Q: The target is a serine hydrolase family protein from the Parcubacteria group: MKKRVFIIHGWGGSPEGGCLPWLKSKLEKNNFEVIAPQMPNTEEPKIREWVPHLSKLVGSVDENTFFVGHSIGCQAIMRYLEKTGGKTGGALYLAGWFVLENLPEEEIEIAREWTETPIDLEKVKDATKNHVLIISDNDPFGGFEKNKEMFSRLGAKIIILPGAEHIEDRQLPVALEEILRIAH

The starting nanobody is: EVQLVESGGGLVQPGGSLRLSCAASGFTFSGRDAIGWVRRAPGKGEELVARIYLFNSSTYYADSVKGRFTISADISKNTAYLQMNSLRVEDTAVYYCARYHIFGPRDDGNAIWGQGTLVTVSS

Backbone model:
């Protein structure tokens, strides 16, 4: 039975950013089907566009379906999981957040929708037991302690990468190791 | 026309210093930008050596250059800089300036790139 991974890029990004193409390639070599879509309106991301788009791409969810998100992509995944009502195999959150503390003024209004629209953590937790956060202690957008605490409430395994900024490395072996671990 | 133009490369002896400049034209640096310096040595892949986030001046340095290189920017001059001190033969490379969006993962395909400036460190 072939497992599939959805890789959801961040704000202003694409499937070709950071470690995402490297991770896709490695997962495909490990017999995963990988779907790494270009999300809509990436410069002004909206919940009402990203979450339904992800839902359409996933279709029927099952325990052989896994997710990887970067930054706001993590938000889209959690909001999808909140609403799905089904079970998934797991989710890996790269630079995931519930709060952002340092933003350019131009970006504050866009971010407010995502930071102020609640996520029901119990529903997200019910979707899978396999949540993993990879987070930097020096993210330029702040919120390290608060975000770490919120992901702990989700039941996530927390992996801290010292000095990793917004986790933009071209390769990220720990991400591959964690997906392989939760998928067996 | 949107472009970045690097300058300040050249030949320098080990232990010497160079200052690279990266000037933007066709657009203005803003708080949405992160500016990086990426180098490519002959026969080697690309290495992000330094990055600066313009809205808060947060910086990143590769371990290979920490303590020797300093990235900075002057938004009023639409220019970023890389001060390279205590240069080593291993620092020989073409150095590229790149502008990235601050939120996305490093997305070299969507970055604005300069044409590169050669730095040669040789005794």
């Amino acid at each position: 039975m072939k497992k599939r991974v959805f890789i959801i890029h961040g704000w202003g990004g694409s499937p070709e950013g950071g470690c995402l193409p490297w991770l896709k390639s490695k997962l495909e070599k490990n017999n995963f089907e990988v779907i790494a879509p270009q999300m809509p309106n990436t410069e002004e991301p909206k919940i009402r566009e990203w979450v339904p788009h992800l839902s359409k791409l996933v279709g029927s969810v099952d325990e052989n379906t896994f997710f990887v998100g970067h930054s706001i992509g993590c938000q889209a995944i959690m909001r999808y999981l909140e609403k799905t009502g089904g079970k998934t195999g797991g989710a890996l959150y790269l630079a995931g957040w519930f709060v952002l503390e340092n933003l350019p003024e131009e970006e504050i209004e866009i971010a407010r929708e995502w930071t102020e629209t609640p996520i029901d953590l119990e529903k997200v937790k019910d979707a899978t037991k396999n949540h993993v956060l990879i987070i930097s202690d020096n993210d330029p957008f702040g919120g390290f302690e608060k975000n770490k605490e919120m992901f702990s409430r989700l039941g996530a395994k927390i992996i801290i990468l010292p000095g990793a900024e917004h986790i933009e490395d071209r390769q990220l072996p720990v991400a591959l190791e964690e997906i392989l671990r939760i998928a067996h | 026309e949107v472009q970045l133009v690097e300058s300040g490369g050249g030949l320098v002896q080990p232990g010497g210093s160079l200052r690279l400049s990266c000037a933007a034209s066709g657009f203005t640096f803003s708080g949405r930008d992160a500016i990086g310096w990426v180098r490519r040595a002959p026969g080697k892949g690309e290495e992000l050596v330094a990055r600066i986030y313009l809205f808060n001046s947060s910086t990143y340095y590769a371990d290979s250059v920490k303590g020797r290189f300093t990235i900075s920017a002057d938004i009023s001059k639409n220019t970023a800089y890389l001060q390279m001190n205590s240069l080593r033969v291993e620092d020989t490379a073409v150095y590229y300036c790149a502008r990235y969006h601050i939120f996305g993962p490093r997305d070299d395909g969507n970055a604005i790139w300069g044409q590169g400036t050669l730095v040669t460190v040789s005794s």

A: All structures and outcomes here are computed predictions, with no binding measurements behind them.

Q: Numbering each chain sequentially, the first candidate changes His101 to Arg and Phe103 to Leu in the binder's CDR3. What happens?

A: His101 hydrogen-bonds to target Glu43, and Phe103 rests against target Trp11, Leu103, Glu107 and Phe141. Predicted binding is far weaker, so the starting design remains the parent. No reliable pose emerges, and the two mutations' effects cannot be separated.

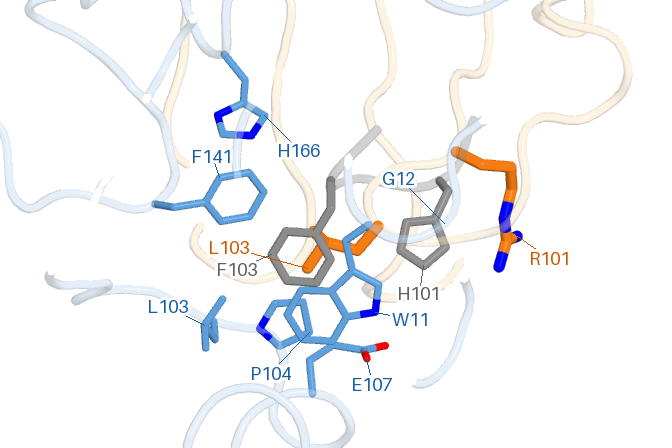
His101 to Arg and Phe103 to Leu, with old side chains gray, new ones orange, and target residues including Trp11, Glu107 and Phe141 blue. These views use one predicted model apiece and draw its polar contacts as dashes; only those that persist from model to model count as bonds in the text.

Q: What about Phe103 to Lys with Asp107 to Ser?

A: Phe103 occupies that largely hydrophobic patch, while binder Asp107 only grazes target Glu16 and Gly17. The pair is expected to reduce affinity greatly and is dropped. The binder cannot be placed with confidence; burying a charged lysine may be part of the cost.

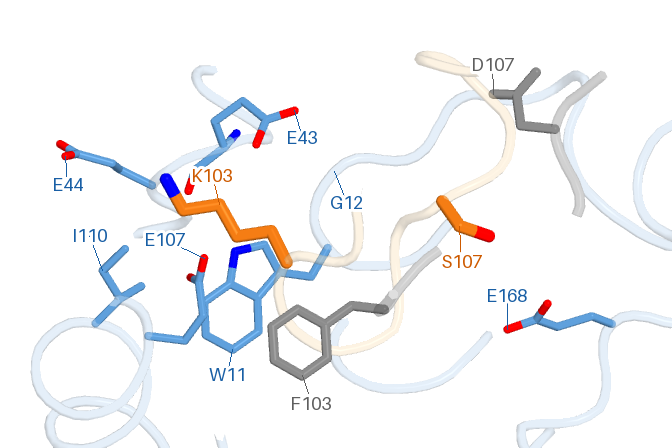
Phe103 to Lys and Asp107 to Ser, laid onto the parent's pose, with target Trp11, Glu43, Glu107 and Glu168.

Q: And Asp108 to Gln, further along CDR3?

A: Asp108 just brushes target Arg170. Predicted binding is essentially unchanged, and the parent stays. The glutamine finds no lasting partner, suggesting that this side chain matters little in this parent.

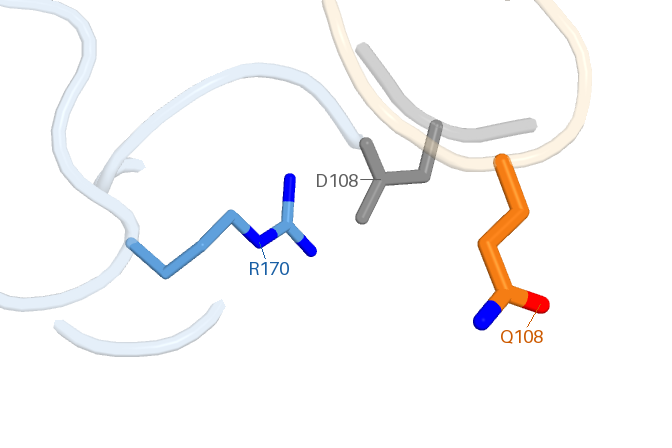
Asp108 to Gln beside target Arg170.

Q: How does Arg51 to Gly in CDR2 fare alongside His101 to Asp?

A: Arg51 forms a salt bridge with target Glu168, and His101 bonds to target Glu43. Predicted binding is much weaker, so neither is kept. There is no trustworthy pose, but removing a positive charge and adding a negative one plausibly suits this acidic surface poorly.

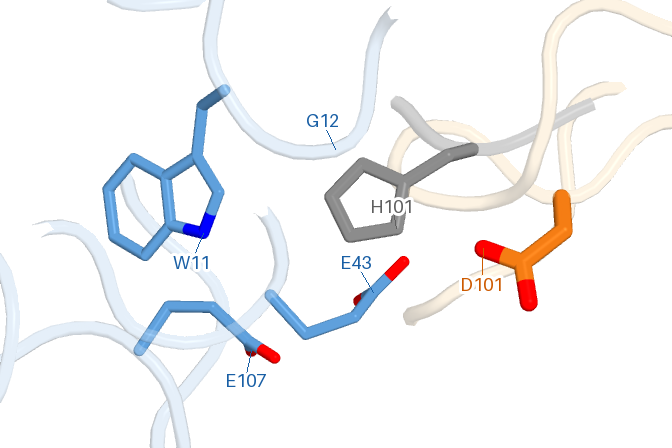
His101 to Asp with target Trp11, Gly12, Glu43 and Glu107.

Q: What does Ile102 to Asn do on its own?

A: This CDR3 isoleucine lies against target Pro104 and Phe141. The mutation is expected to reduce affinity sharply and is set aside. The pose is uncertain, though a polar amide is probably a poor match for those nonpolar rings.

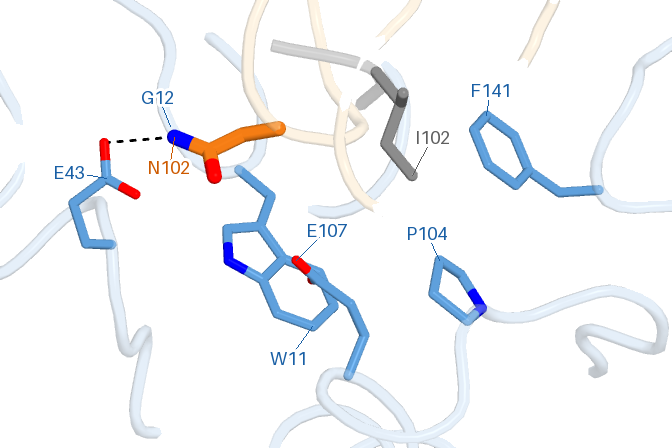
Ile102 to Asn with target Trp11, Pro104 and Phe141.

Q: What about Pro105 to Phe, also in CDR3?

A: Pro105 touches target Gly17. Predicted binding is far stronger, and this candidate becomes the parent. The phenylalanine keeps that contact and reaches target Gly18, His70 and Glu168, apparently filling space that proline leaves empty. Binder Tyr53 also gains contact with target Phe141, and binder His101 with target Trp11, although binder Arg106 leaves target Glu168.

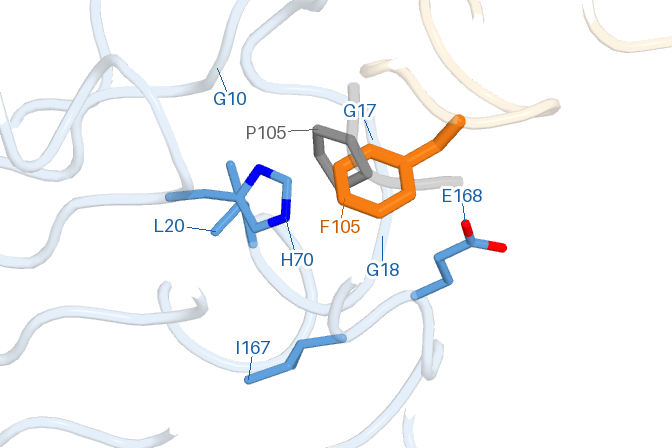
Pro105 to Phe with target Gly17, Gly18, His70 and Glu168.

Q: And Asp33 to Tyr in CDR1?

A: Asp33 has no consistent target contact. The mutation is expected to enhance affinity and is carried forward. Tyrosine both leans on target Glu43 and hydrogen-bonds to it, while binder Phe103 gains target Leu100. A long, neutral hydrogen-bond donor likely suits this acidic neighborhood better than another carboxylate.

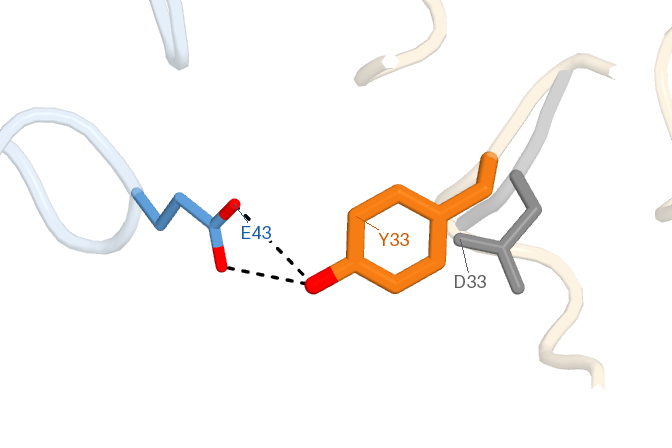
Asp33 to Tyr beside target Glu43.

Q: From that parent, what follows from Phe103 to Val?

A: The ring now contacts target Trp11, Leu100, Leu103, Phe141 and His166. Predicted binding is far weaker, so phenylalanine stays. Valine reaches only Trp11, the pose shifts, and binder Arg32 loses its bonds to target Glu43. Hydrophobicity alone seems insufficient without the ring's size and shape.

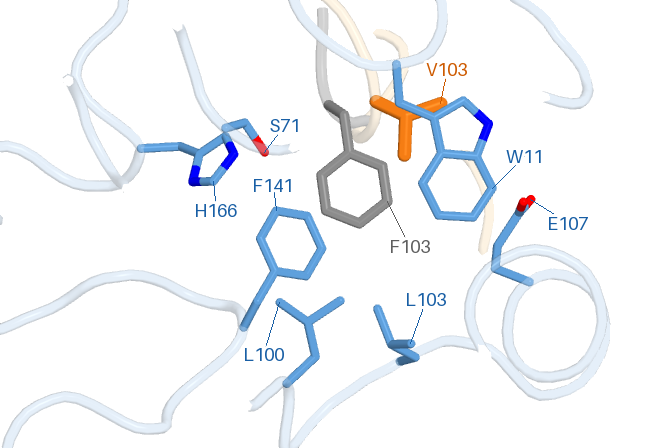
Phe103 to Val with target Trp11, Leu100, Leu103, Phe141 and His166.

Q: What about Phe105 to Gln together with Arg106 to Gln?

A: Phe105 covers target Gly17, Gly18, His70 and Glu168, while Arg106 sits near the similarly charged target Arg170. The pair is expected to reduce affinity greatly and is discarded. Gln105 hydrogen-bonds to target His70 and the Ile167 backbone, and the backbone of Gln106 bonds to target Gly18 and Arg170, but binder Tyr33 loses target Glu43. The new polar contacts apparently cannot repay what is lost, though neither mutation is isolated.

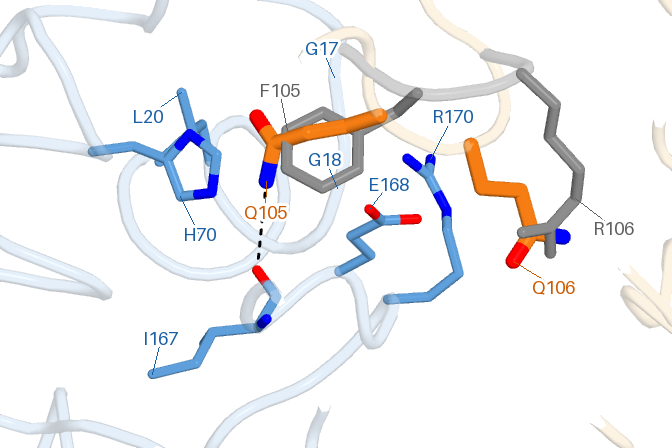
Phe105 to Gln and Arg106 to Gln with target Gly18, His70, Ile167 and Arg170.

Q: And Phe105 to Gly alone?

A: The ring starts with those same contacts. Without it, predicted binding is much weaker, and the parent stands. Glycine scarcely reaches target His70, and binder Tyr33 again loses target Glu43. An emptied site and a looser loop are both plausible causes.

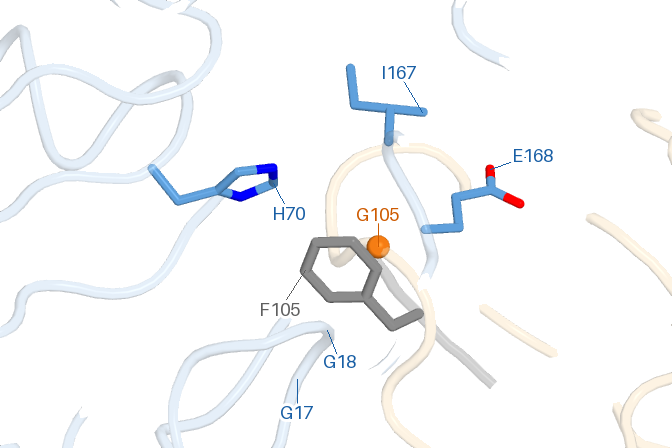
Phe105 to Gly with target Gly17, Gly18, His70 and Glu168.

Q: How about Gly31 to Ser in CDR1, with Arg106 to Val?

A: Gly31 skims target Pro104, and Arg106 remains close to target Arg170. Predicted binding is stronger, so both mutations enter the parent. Serine still only skims Pro104, valine makes no stable contact, and binder Arg32 loses its salt bridge to target Glu43. Relief of repulsion between Arg106 and the target's arginine may explain the gain, but neither mutation can take sole credit.

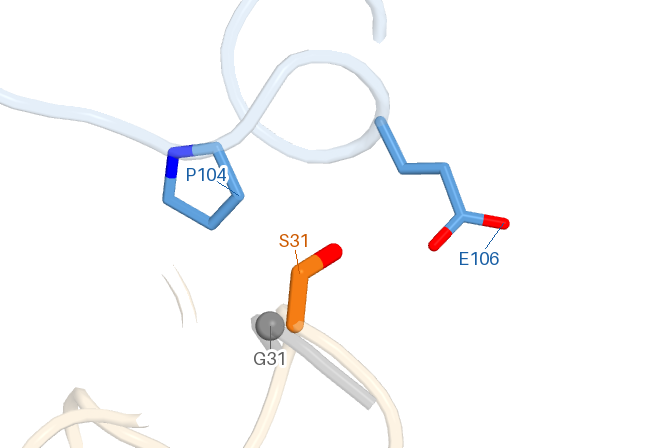
Gly31 to Ser near target Pro104 and Glu106.

Q: What does Phe105 to Trp do?

A: Phe105 still lies against target Gly17, Gly18, His70 and Glu168. Expected affinity is about the same, and phenylalanine is retained. Tryptophan keeps those contacts, adds target Leu20 and hydrogen-bonds to the target's Ile167 backbone. The site seems to accept either aromatic ring, with no clear reward for extra bulk.

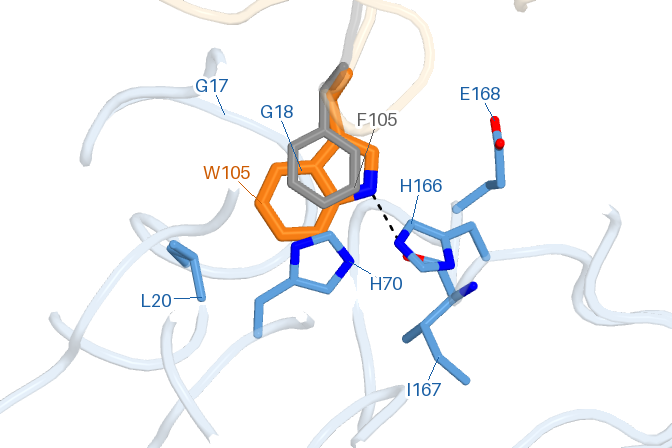
Phe105 to Trp with target Gly18, Leu20, His70 and Ile167.

Q: And Ser30 to Gly in CDR1, with Asp107 to Leu?

A: Ser30 has no regular partner. In this parent, binder Asp107 touches target Gly17, hydrogen-bonds to the target's Gly18 backbone and forms a salt bridge with target Arg170. The pair is expected to reduce affinity and is not kept. Leucine only rests against Arg170, and Gly30 makes no steady contact. Losing the aspartate's polar bonds is the likelier cause, though the glycine could contribute.

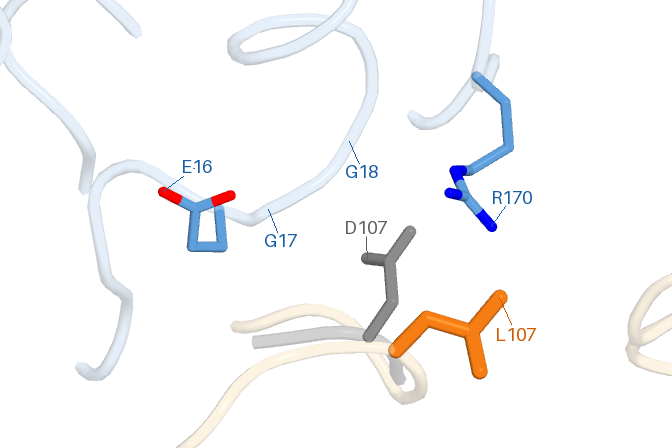
Asp107 to Leu with target Glu16, Gly17, Gly18 and Arg170.

Q: What about Ser31 to Phe?

A: Ser31 makes glancing contact with target Pro104. Predicted binding hardly changes, so serine stays. The ring also only grazes Pro104, suggesting that this peripheral position offers little to pack against.

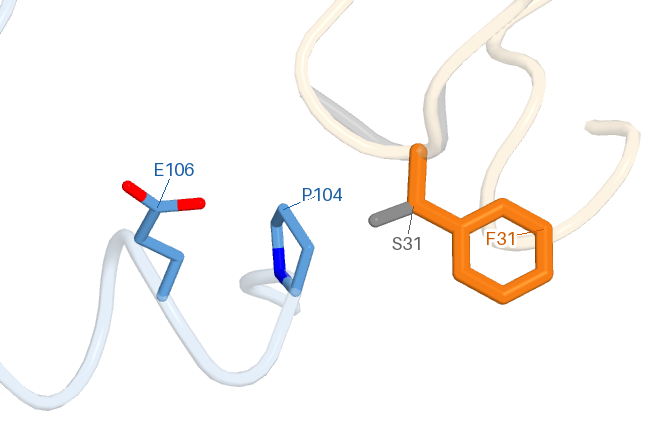
Ser31 to Phe near target Pro104 and Glu106.

Q: What happens with Phe103 to Asp plus Gly104 to Tyr?

A: Phe103 nestles among target Trp11, Leu100, Leu103, Glu107, Phe141 and His166, while Gly104 lightly touches Trp11. Predicted binding is far weaker, and the candidate is dropped. Aspartate keeps Trp11 but sits near target Glu43 and Glu107. The pose moves, with Tyr104 contacting target Gly12 and bonding to Glu43, which binder Tyr33 loses. Charge repulsion, lost packing and crowding could all contribute.

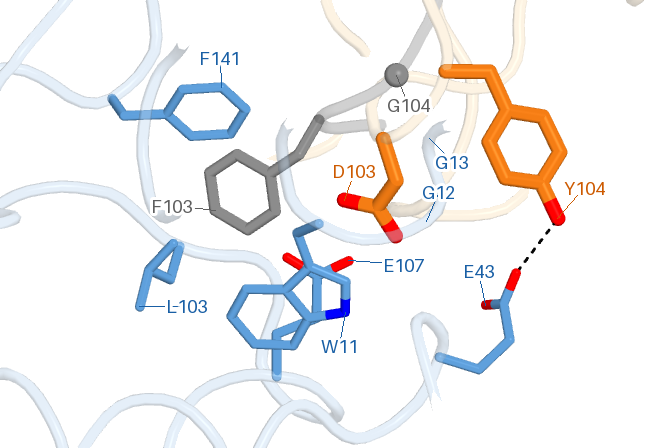
Phe103 to Asp and Gly104 to Tyr with target Trp11, Gly12, Glu43 and Glu107.

Q: And Phe55 to Ile in CDR2, with Asn110 to His in CDR3?

A: Phe55 spans target Asn102, Leu103 and Pro104, and Asn110 hydrogen-bonds to the target's Gly12 backbone. These mutations are expected to reduce affinity greatly, so the parent holds. Of the ring's partners, isoleucine retains only Pro104, while histidine bonds to target Gln38 instead of Gly12. Binder Phe103 also loses target His166. Either mutation, or both, could be responsible.

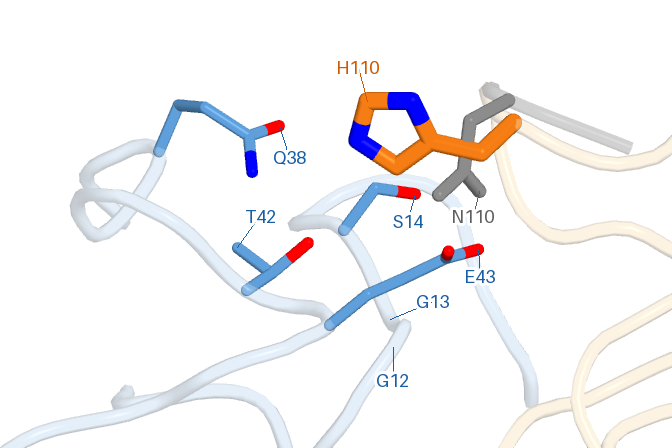
Asn110 to His with target Gly12, Gly13, Ser14 and Gln38.

Q: What about Phe55 to Ser by itself?

A: The ring begins on that same stretch of target loop. Predicted binding is weaker, so phenylalanine remains. Like isoleucine, serine contacts only target Pro104, which suggests that a broad ring is needed to cover target Asn102 and Leu103 too.

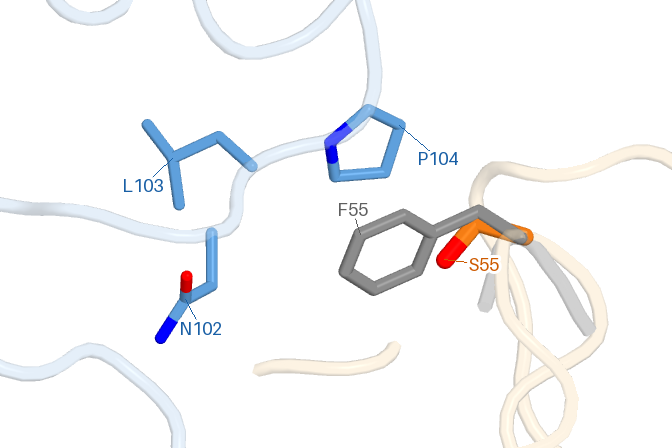
Phe55 to Ser with target Asn102, Leu103 and Pro104.

Q: And Asp107 to Lys?

A: The aspartate engages target Gly17, Gly18 and Arg170. Reversing its charge is expected to reduce affinity, and the parent is kept. Lysine lies against Arg170, putting like charges together, and loses the backbone hydrogen bond. Together with the leucine candidate, this points to a preference for an acid here.

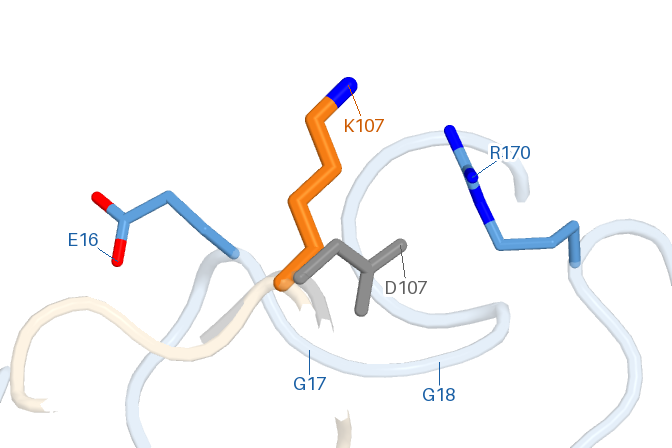
Asp107 to Lys with target Glu16, Gly17, Gly18 and Arg170.

Q: Which candidate ranks best overall?

A: The one carrying Gly31 to Ser, Asp33 to Tyr, Pro105 to Phe and Arg106 to Val. Its predicted binding is far stronger than the starting design's, and its interface is modelled with confidence.

Its sequence is: EVQLVESGGGLVQPGGSLRLSCAASGFTFSSRYAIGWVRRAPGKGEELVARIYLFNSSTYYADSVKGRFTISADISKNTAYLQMNSLRVEDTAVYYCARYHIFGFVDDGNAIWGQGTLVTVSS

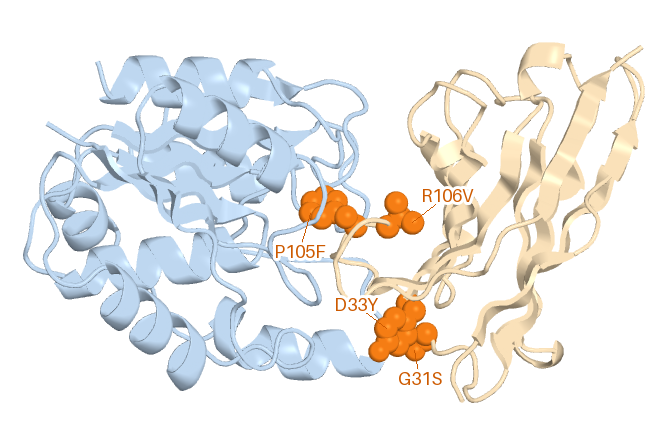
The whole final complex, with the target pale blue, the binder pale orange and side chains that differ from the start as orange spheres.

Q: So what does this target want from a binder?

A: The predictions favor a hydrophobic CDR3 core: Ile102 against target Pro104 and Phe141, Phe103 in the patch around target Trp11, and an aromatic ring at binder position 105, either Phe or Trp, beside target His70. In CDR2, they favor Phe55 across the target loop from Asn102 to Pro104.

Around that core, they favor complementary polar groups: Tyr33 bonding to target Glu43, and Asp107 pairing with target Arg170. In the best model, binder Arg32, Arg51 and His101 also meet target glutamates, and binder Asp108 to Asn110 bond to the target loop from Gly12 to Ser14, although the individual worth of these contacts is unresolved. Binder position 31 appears tolerant, and a neutral residue may help at 106.

The predictions argue against shrinking the aromatic anchors, putting polar or charged side chains in the core, and placing like charges near the target's glutamates or Arg170. Extra hydrogen bonds do not appear to replace a well-seated ring.